A tyrosine on one of the target's helices was the landmark of this site, with several antibody side chains gathered around its ring. The target was a DUF1488 family protein from Pseudomonadota, possibly a single domain of it, and the binder was an antibody Fv. All structures were computed, and every change in binding reflects how a prediction model rated the interface, with nothing measured.

Target sequence: MAPWPCDGGLCFTVYVDGVRVTAHATAATLQLHFDAPNPGDAALARAFYAHIERLQVEAVARYRLHPNAERKVHVTGLPMT

Starting Fv: VH: EVQLVESGGGLVQPGGSLRLSCAASGFTLDEDYMSWVRQAPGKGLEWVSVIDDEGQTYYADSVKGRFTISRHNSKNTLYLQMNSLRAEDTAVYYCARQNPPENVWGQGTTVTVSS VL: DIVMTQSPSFLSASVGDRVTITCRASQGDRFGLDAWYQQKPGKAPKLLIYATDLFDSGVPSRFSGSGSGTEFTLTISSLQPEDFATYYCQQSGSNNALTFGQGTKLEIK

Co-folded model of the target and the binder:
């Protein structure tokens, strides 16, 4: 599904064990770790599509570690511990 | 192993109705959005309808009020109910999962609207 | 509905030629992104390019995409026999802006 601009970055949907979760990546995260050349919405969206599998895998993994009532997760592009 | 299989096409008279089915396997149909796309003989691709993961539906102007997209989640099946059929609805109908980079299409099912 | 207009609608070319197909949207979506499909007779469309310039797996490097906002191009740098097909653009980057261009039929000269 297509991402949308939110909170100085992009939001996108993942399903984690049947739960609809909103993932967020900041413009800074997308620039630093996902090759976005600038913080403009088109550049952020292209970076999302270029790295969609990595973004989705991280979002799913992070939500599984810390499920929450808001059904939200933040993607950082950094290794998980 | 992701597959889409359409069925329910056939010959129908103008003003008639037909229901198309699309059986999905290898993914959960209600966790993504799904489309119907048609192609009249010798013509281009025409987007018909989409249903999103939350059940919101959208239609091309040419079919609004006549066609209804729906799904049955436990059967993992997408439907297109086509009413008040016209000759210009004659086409091959595809169901598709077109969420880039995803590009999965069924084989198509043929609908012919003729007297 | 958003109208996607391709140019040209028909193109006759020779193997080895460079060809360019353009697509214009009547209005942009939020991200101004595009997708390109190749269709051969009797087959479902094959995705070539998404998000304007990202390649689907296995697409030859002679294909390229560019553009932004409402204007996009598909270029084939050196036409091969298997590239004779019909090409469609589609607006990308939104769940509800799914209209196709009218198609560009590319035939062998």
């Amino acid at each position: 599904m297509a991402p949308w601009p939110c909170d100085g970055g992009l939001c996108f949907t993942v399903y984690v064990d049947g739960v609809r979760v909103t993932a967020h990546a900041t413009a800074a995260t997308l620039q630093l770790h996902f090759d976005a050349p600038n913080p403009g919405d088109a550049a952020l969206a292209r970076a999302f599509y270029a790295h969609i599998e990595r973004l989705q895998v991280e979002a799913v993994a992070r939500y599984r570690l810390h499920p929450n009532a808001e059904r939200k997760v933040h993607v950082t592009g950094l290794p998980m511990t | 192993e992701v597959q889409l299989v359409e069925s329910g096409g056939g010959l129908v008279q103008p003003g008639g109705s037909l229901r198309l089915s699309c059986a999905a396997s290898g993914f959960t149909l209600d966790e993504d959005y799904m489309s119907w796309v048609r192609q009249a003989p010798g013509k281009g691709l025409e987007w018909v309808s989409v249903i999103d993961d939350e059940g919101q539906t959208y239609y091309a102007d040419s079919v609004k009020g006549r066609f209804t997209i729906s799904r049955h989640n436990s059967k993992n099946t997408l439907y297109l109910q086509m009413n008040s059929l016209r000759a210009e609805d004659t086409a091959v109908y595809y169901c598709a999962r077109q969420n880039p980079p995803e590009n999965v299409w069924g084989q198509g099912t043929t609908v012919t609207v003729s007297s | 509905d958003i109208v996607m207009t391709q140019s040209p609608s028909f193109l006759s070319a020779s193997v080895g030629d460079r060809v360019t197909i353009t697509c214009r949207a009547s209005q942009g979506d939020r991200f101004g992104l595009d997708a390109w499909y190749q269709q051969k007779p009797g087959k479902a469309p094959k995705l070539l390019i998404y998000a304007t310039d990202l390649f689907d797996s296995g697409v030859p490097s002679r294909f390229s995409g560019s553009g932004s906002g409402t204007e996009f191009t598909l270029t084939i740098s050196s036409l091969q026999p298997e590239d004779f097909a019909t090409y469609y653009c589609q607006q990308s980057g939104s769940n509800n802006a799914l209209t196709f261009g009218q198609g560009t039929k590319l035939e062998i000269k």

Numbering runs sequentially along each chain. HC and LC mark the antibody's heavy and light chains, and residues without a prefix belong to the target.

That tyrosine, Tyr49, began in contact with LC Leu33, Tyr50, Ala51 and Leu54, while LC Asp53 paired with nearby Arg46. LC Phe31 lay between the target's N-terminal loop and the helix, and the heavy chain covered Met1, Ile52 and the strand residues Tyr15 and Arg20.

## Round 1

HC E31D + LC Y50L was expected to reduce affinity sharply, and was dropped. HC Glu31 had rested against Tyr15, and LC Tyr50, a framework residue, against Tyr49. The variant could not be placed reliably, so shorter reach and the loss of an aromatic partner were only possible causes.

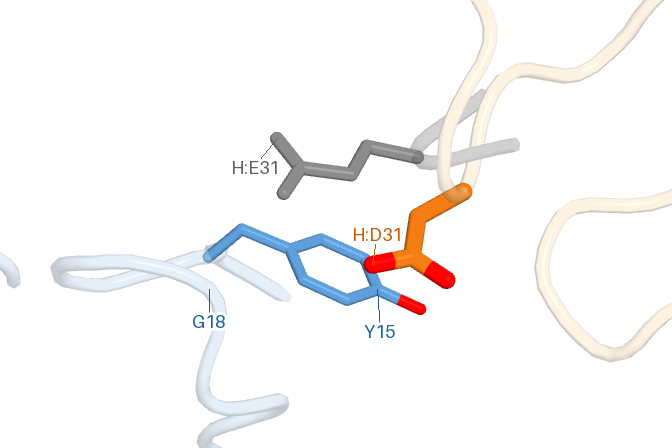
HC E31D overlaid on the earlier pose near Tyr15 and Gly18, with the old side chain gray, the new one orange and the target blue. The close-ups each come from a single predicted structure, whose polar contacts are dashed; only those that persist from model to model count as bonds in the text.

## Round 2

HC D30I + E31I + D32M + P101V was predicted to hurt badly, and the start remained the running best. HC Ile31 still met Tyr15, and HC Val101 kept Ile52 while adding Tyr49. Only faint contacts with Tyr15 and Met1 disappeared, too little to explain the result. Turning an acidic stretch of CDR-H1 hydrophobic may have disturbed the loop.

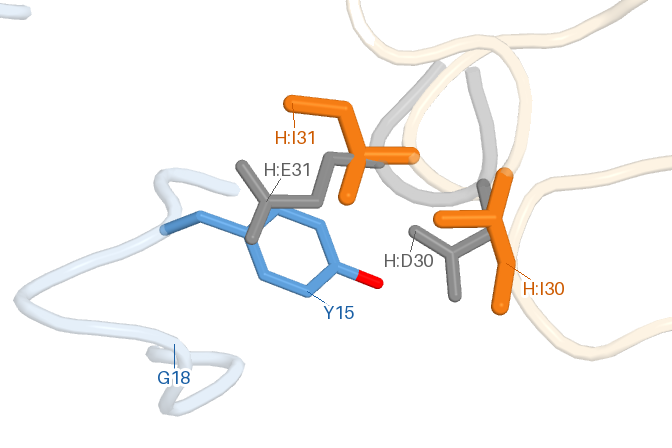
HC E31I and D30I beside Tyr15 and Gly18.

## Round 3

With HC D30F + LC R30S, expected affinity stayed about level, and neither was kept. HC Phe30 only grazed Tyr15, as the aspartate had. LC Ser30 gave up the arginine's contact with Pro5 and brushed Asp41 instead, suggesting that both positions were peripheral.

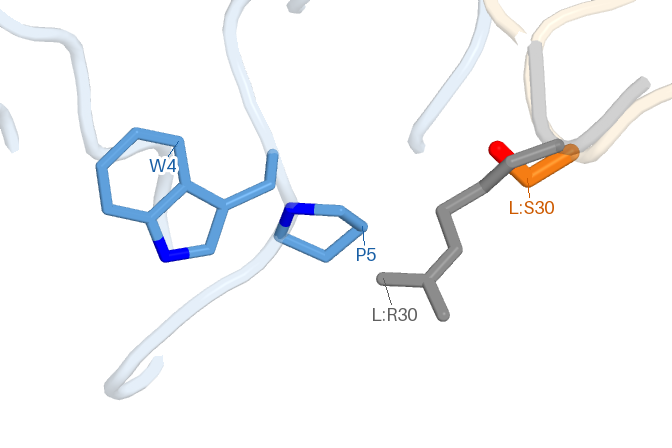
LC R30S near Trp4 and Pro5.

## Round 4

A large predicted loss of affinity ruled out HC E31D + LC F31E. LC Phe31 had nestled among Pro3, Trp4, Pro5, Leu10, Asp41 and Ala45, and no dependable complex emerged for the variant. Glutamate would seem ill suited to a mostly nonpolar pocket bordered by an aspartate, though the shortened HC side chain at Tyr15 could also have contributed.

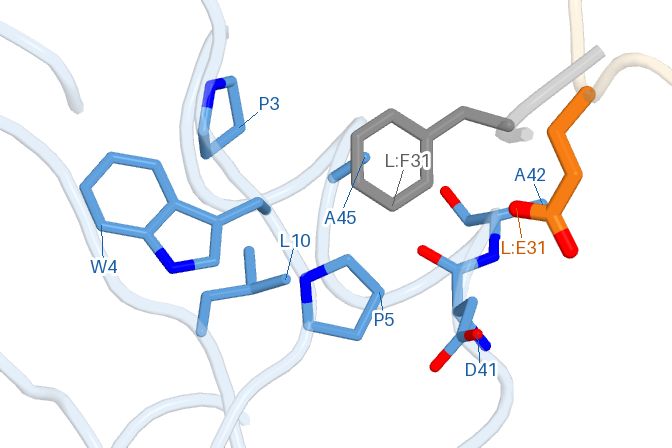
LC F31E overlaid on the earlier pose among Pro3, Trp4, Pro5, Leu10, Asp41 and Ala45.

## Round 5

HC Y33M + P101R, with LC F31W + S94E, was expected to hurt severely and was discarded. The substitutions altered the side chains on Met1, on Ile52 and in the Pro5 pocket, while LC Ser94 had lacked a steady partner. Tryptophan may have crowded the pocket, or arginine suited Ile52 poorly, but the pose was too uncertain to tell.

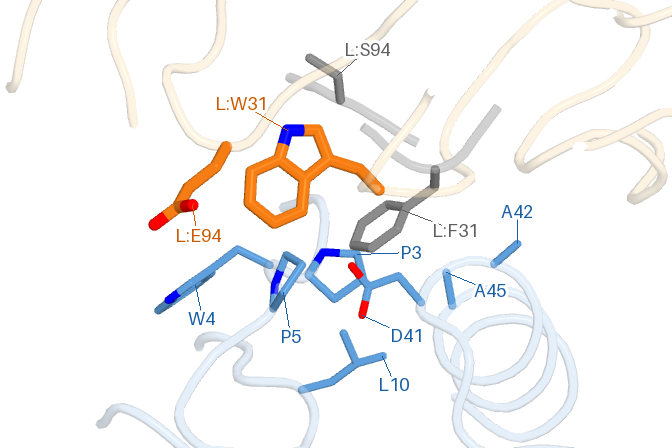
LC F31W and S94E, with Pro3, Trp4, Pro5, Leu10 and Ala45.

## Round 6

HC D53G + LC D53E was expected to lower affinity greatly, so neither stayed. HC Asp53 had touched Met1, hydrogen-bonded to Tyr15 and formed a salt bridge with Arg20. Glycine has no side chain for those jobs, whereas LC Glu53 retained the charge that had paired with Arg46. The HC change was therefore the likelier cause, although no trustworthy pose confirmed it.

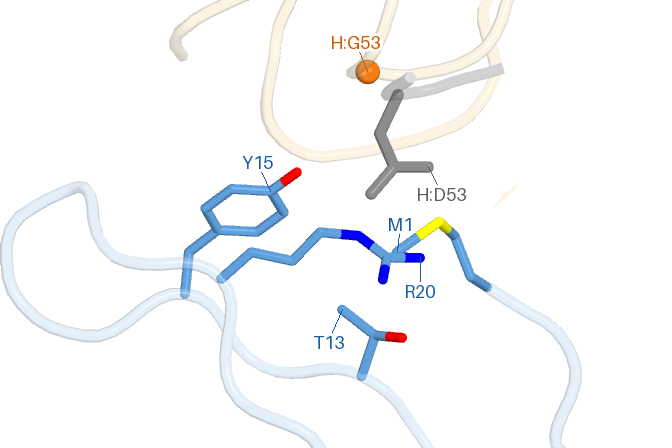
HC D53G overlaid on the earlier pose beside Met1, Thr13, Tyr15 and Arg20.

## Round 7

Predicted affinity fell steeply with HC P101L + LC L54F, and both were set aside. HC Pro101 had leaned on Ile52, and LC Leu54 on Arg46, Tyr49 and Ala50. The variant found no convincing placement. Both replacements were bulkier, so crowding along the helix was plausible, as was a loosened CDR-H3.

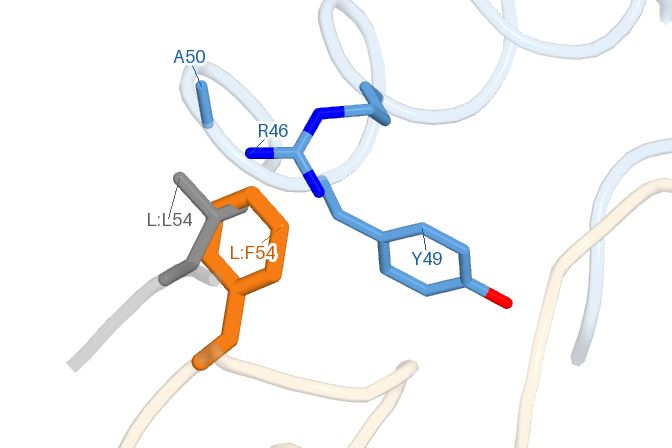
LC L54F against Arg46, Tyr49 and Ala50.

## Round 8

HC D53G with LC Y50R + L54E + N95D was expected to hurt heavily, leaving the running best unchanged. It removed the HC carboxylate at Tyr15 and Arg20 and put charges where LC Tyr50 and Leu54 had covered Tyr49. LC Asn95 had made no lasting contact. Without a reliable complex, these effects could not be separated.

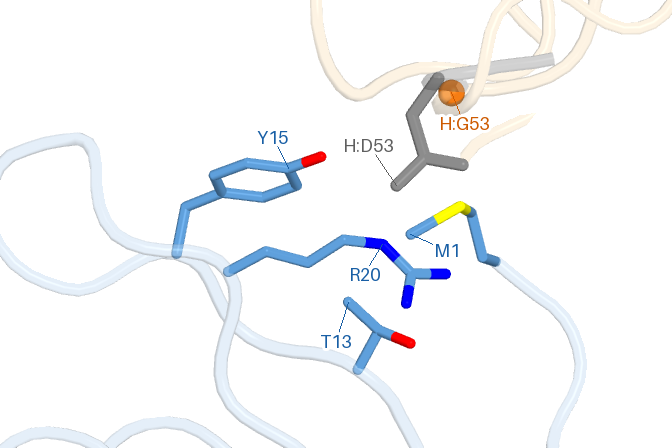
HC D53G overlaid on the earlier pose, with Met1, Tyr15 and Arg20.

## Round 9

HC E31Q + E54G was expected to reduce affinity by a wide margin and went no further. HC Gln31 stayed against Tyr15, but HC Gly54 lost the glutamate's packing and salt bridge with Arg20. That pointed to the bridge as important, although both substitutions removed negative charge.

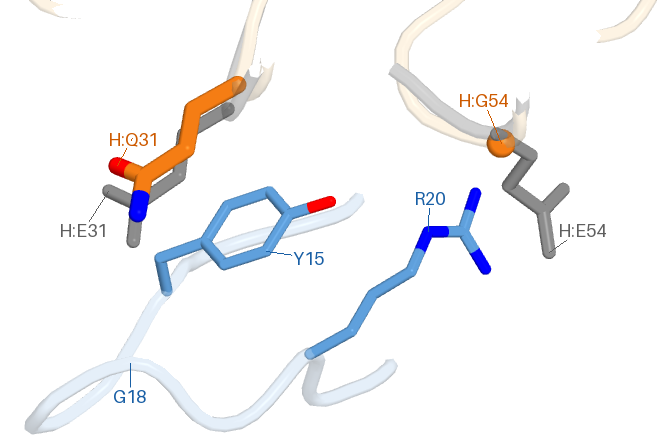
HC E31Q and E54G near Tyr15, Gly18 and Arg20.

## Round 10

HC D53G + LC R30N brought a large drop in predicted affinity and was rejected. Once more the Fv had no credible placement. Since LC Arg30 and its Pro5 contact had seemed dispensable in round 3, the likelier cause was losing HC Asp53's bonds to Tyr15 and Arg20.

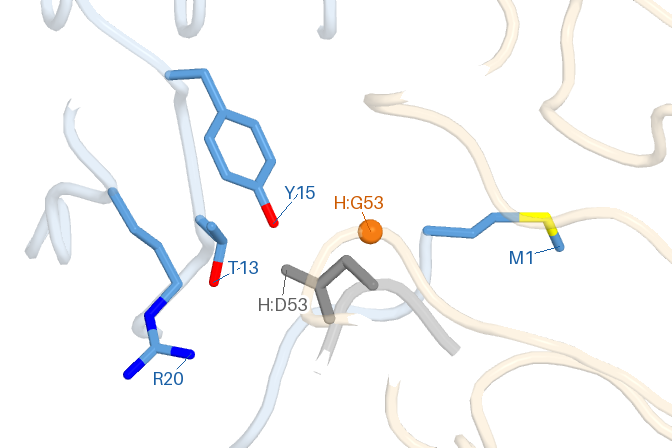
HC D53G beside Met1, Thr13, Tyr15 and Arg20.

## Round 11

HC P100F + LC S92D was expected to enhance affinity, and it became the running best. HC Pro100 had only skimmed Tyr49 and Ile52, whereas the phenylalanine settled against Tyr49. LC Asp92 also came lightly within reach of that ring, while HC Pro101 slipped off Ile52. Added aromatic packing was a reasonable explanation, but neither substitution was tested alone.

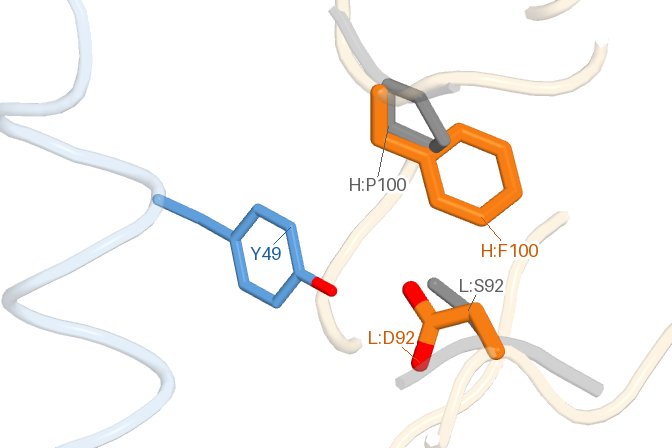
HC P100F and LC S92D around Tyr49.

## Round 12

HC E102Y with LC D29S + F55L + S94D was expected to help, and all were carried forward. HC Glu102 had lacked a stable partner, but the tyrosine hydrogen-bonded to Gln56, and HC Pro101 returned to Ile52. None of the new LC residues engaged the target, and LC Asp94 lost the serine's glancing contact with Ala2 and Pro3. Tyrosine's reach and hydroxyl offered the most visible explanation, without proving it.

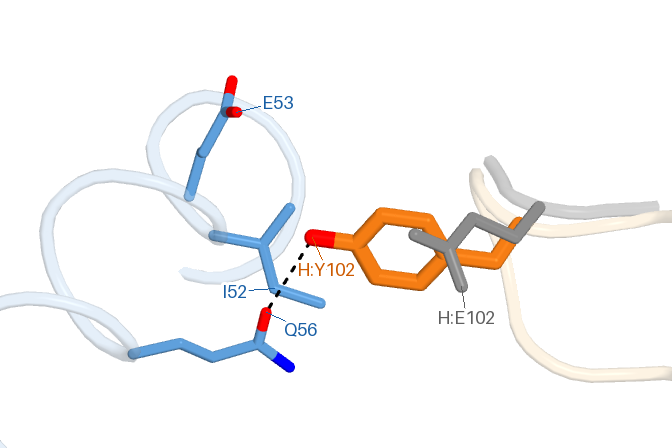
HC E102Y near Ile52, Glu53 and Gln56.

## Round 13

Expected affinity rose with HC D32N + Q98I, which joined the running best. Neither new side chain held on to the target, and HC Asp32's faint touch on Met1 vanished. Elsewhere, LC Leu33 gained Ala45. Direct contacts did not explain the gain, which may have come through loop shape.

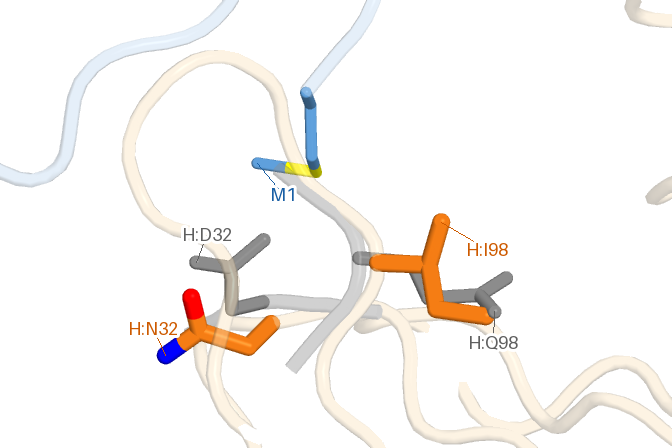
HC D32N and Q98I, shown with Met1.

## Round 14

LC A51L + D53A was expected to hurt considerably and was not retained. LC Leu51 added Arg46 to the alanine's Tyr49 contact, but LC Ala53 lost the salt bridge to Arg46. LC Phe31 also left Pro3 and Leu10, and LC Leu33 left Ala45. The extra bulk or the missing polar link may have shifted the light chain.

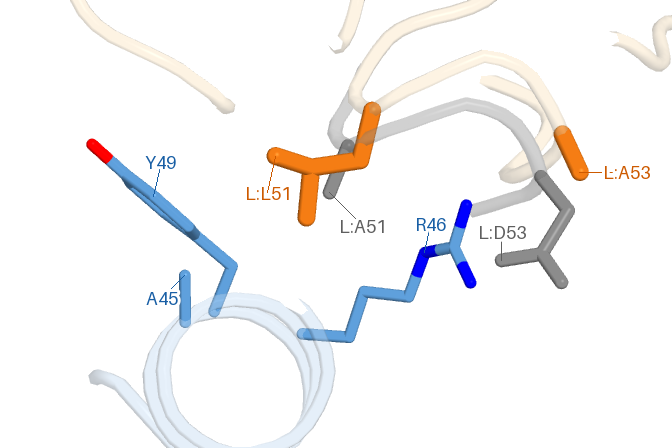
LC A51L and D53A beside Ala45, Arg46 and Tyr49.

## Round 15

HC Y33D with LC R30S + L33F + D53S left predicted affinity essentially unchanged, so the running best stood. HC Asp33 still touched Met1, and LC Phe33 spread from Ala45 and Tyr49 onto Ala42 and Arg46. LC Ser53 replaced the Arg46 salt bridge with a hydrogen bond, while LC Ser30 lost Pro5 and LC Leu54 lost Arg46. Gains and losses may have cancelled, or a neutral polar partner may have sufficed for Arg46.

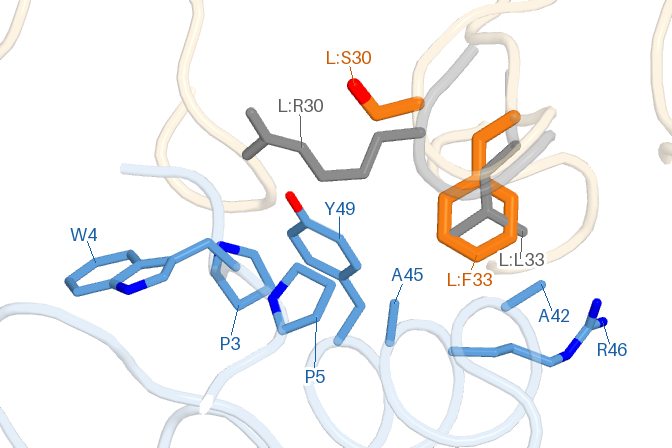
LC L33F and R30S, with Pro5, Ala42, Ala45, Arg46 and Tyr49.

## Round 16

HC D30Y + E31D + Y33I with LC L54F was expected to reduce affinity markedly, and was dropped. Each new side chain kept its predecessor's partners, whether Tyr15, Met1 or the helix. However, HC Phe100 lost Tyr49, and LC Leu33 lost both Ala45 and Tyr49. The larger LC Phe54 may have displaced them, though the CDR-H1 changes remained suspects.

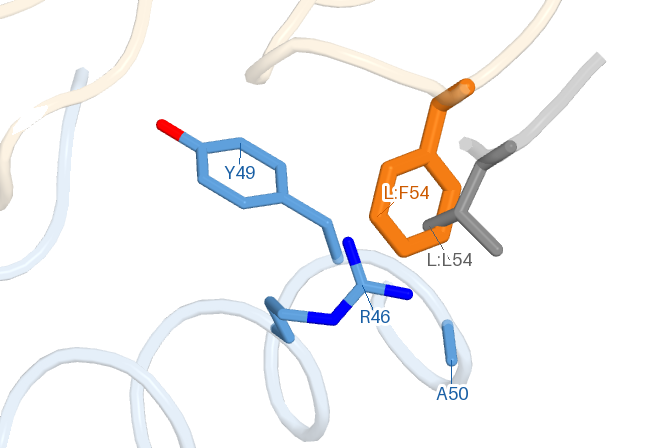
LC L54F beside Arg46, Tyr49 and Ala50.

## Round 17

HC E31F with LC R30L + Y50M + L54F was predicted to hurt greatly, and none was adopted. The original residues had contacted Tyr15, Pro5 and the helix around Tyr49, and the variant's position was unresolved. Disturbed packing at Tyr49 would fit the earlier losses involving LC Tyr50 and Leu54, but was not isolated.

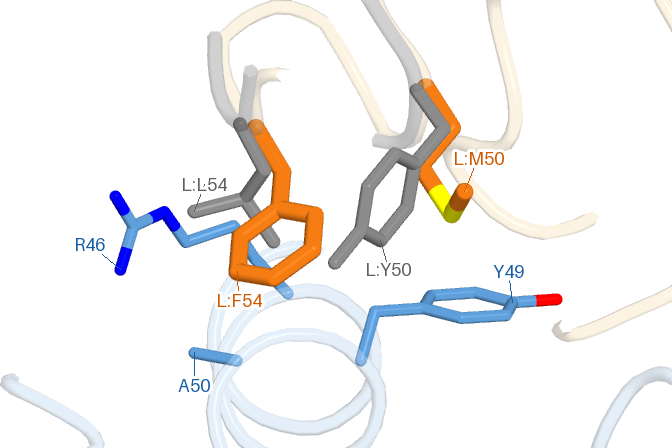
LC L54F and Y50M overlaid on the earlier pose near Arg46, Tyr49 and Ala50.

## Round 18

HC F100Y + LC D53E was expected to make little difference, and was not carried forward. HC Tyr100 stayed on Tyr49, and LC Glu53 kept the Arg46 salt bridge. Arg46 gained LC Leu33 and a hydrogen bond from the LC Gly67 backbone but lost LC Leu54, while LC Leu33 left Ala45. Preserving the ring and the charge apparently sufficed.

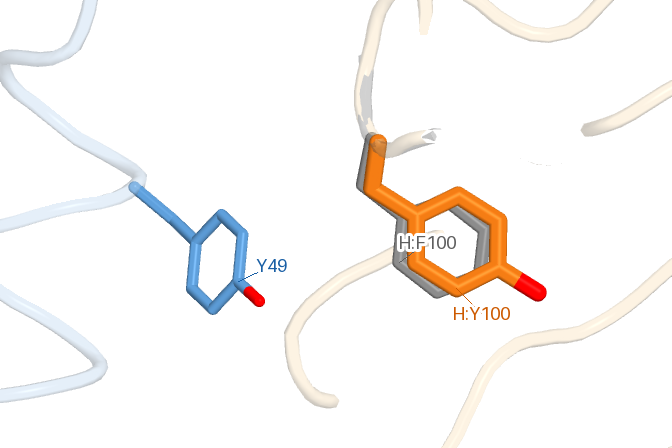
HC F100Y against Tyr49.

## What the predictions favored

The best design overall came from round 13, carrying HC D32N + Q98I + P100F + E102Y and LC D29S + F55L + S92D + S94D. Its interface was confidently modelled, and its expected affinity was far above the start's.

Final Fv: VH: EVQLVESGGGLVQPGGSLRLSCAASGFTLDENYMSWVRQAPGKGLEWVSVIDDEGQTYYADSVKGRFTISRHNSKNTLYLQMNSLRAEDTAVYYCARINFPYNVWGQGTTVTVSS VL: DIVMTQSPSFLSASVGDRVTITCRASQGSRFGLDAWYQQKPGKAPKLLIYATDLLDSGVPSRFSGSGSGTEFTLTISSLQPEDFATYYCQQDGDNNALTFGQGTKLEIK

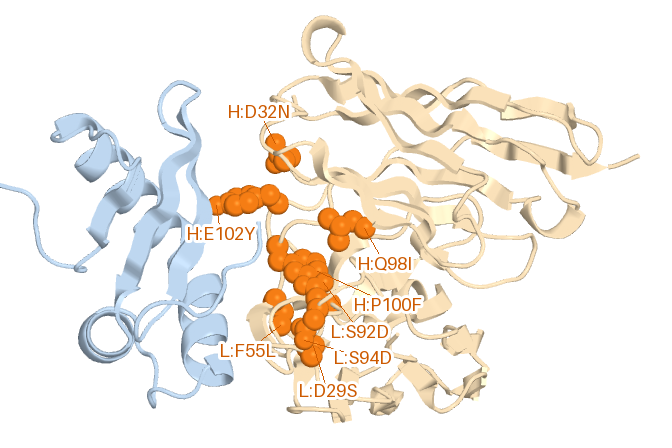
The final complex, with the target pale blue, the Fv pale orange and side chains that differ from the start as orange spheres.

On the helical face, the predictions favored surrounding Tyr49 with an aromatic at HC 100, tyrosine at LC 50, a small residue at LC 51 and leucine at LC 54. Leucine or phenylalanine fitted at LC 33. HC Pro101 covered Ile52, HC Tyr102 reached Gln56, and Arg46 accepted aspartate, glutamate or, alongside other changes, serine at LC 53.

Elsewhere, the models favored phenylalanine at LC 31 for the Pro5 pocket, glutamate at HC 31 against Tyr15, and acidic side chains at HC 53 and 54 facing Arg20. HC 30 and LC 30 looked more forgiving.

They argued against glycine in place of those Arg20 partners, alanine opposite Arg46, charge or extra bulk at LC 31, and larger side chains at LC 51 or 54. Because substitutions always came in groups, each of these preferences remained an inference.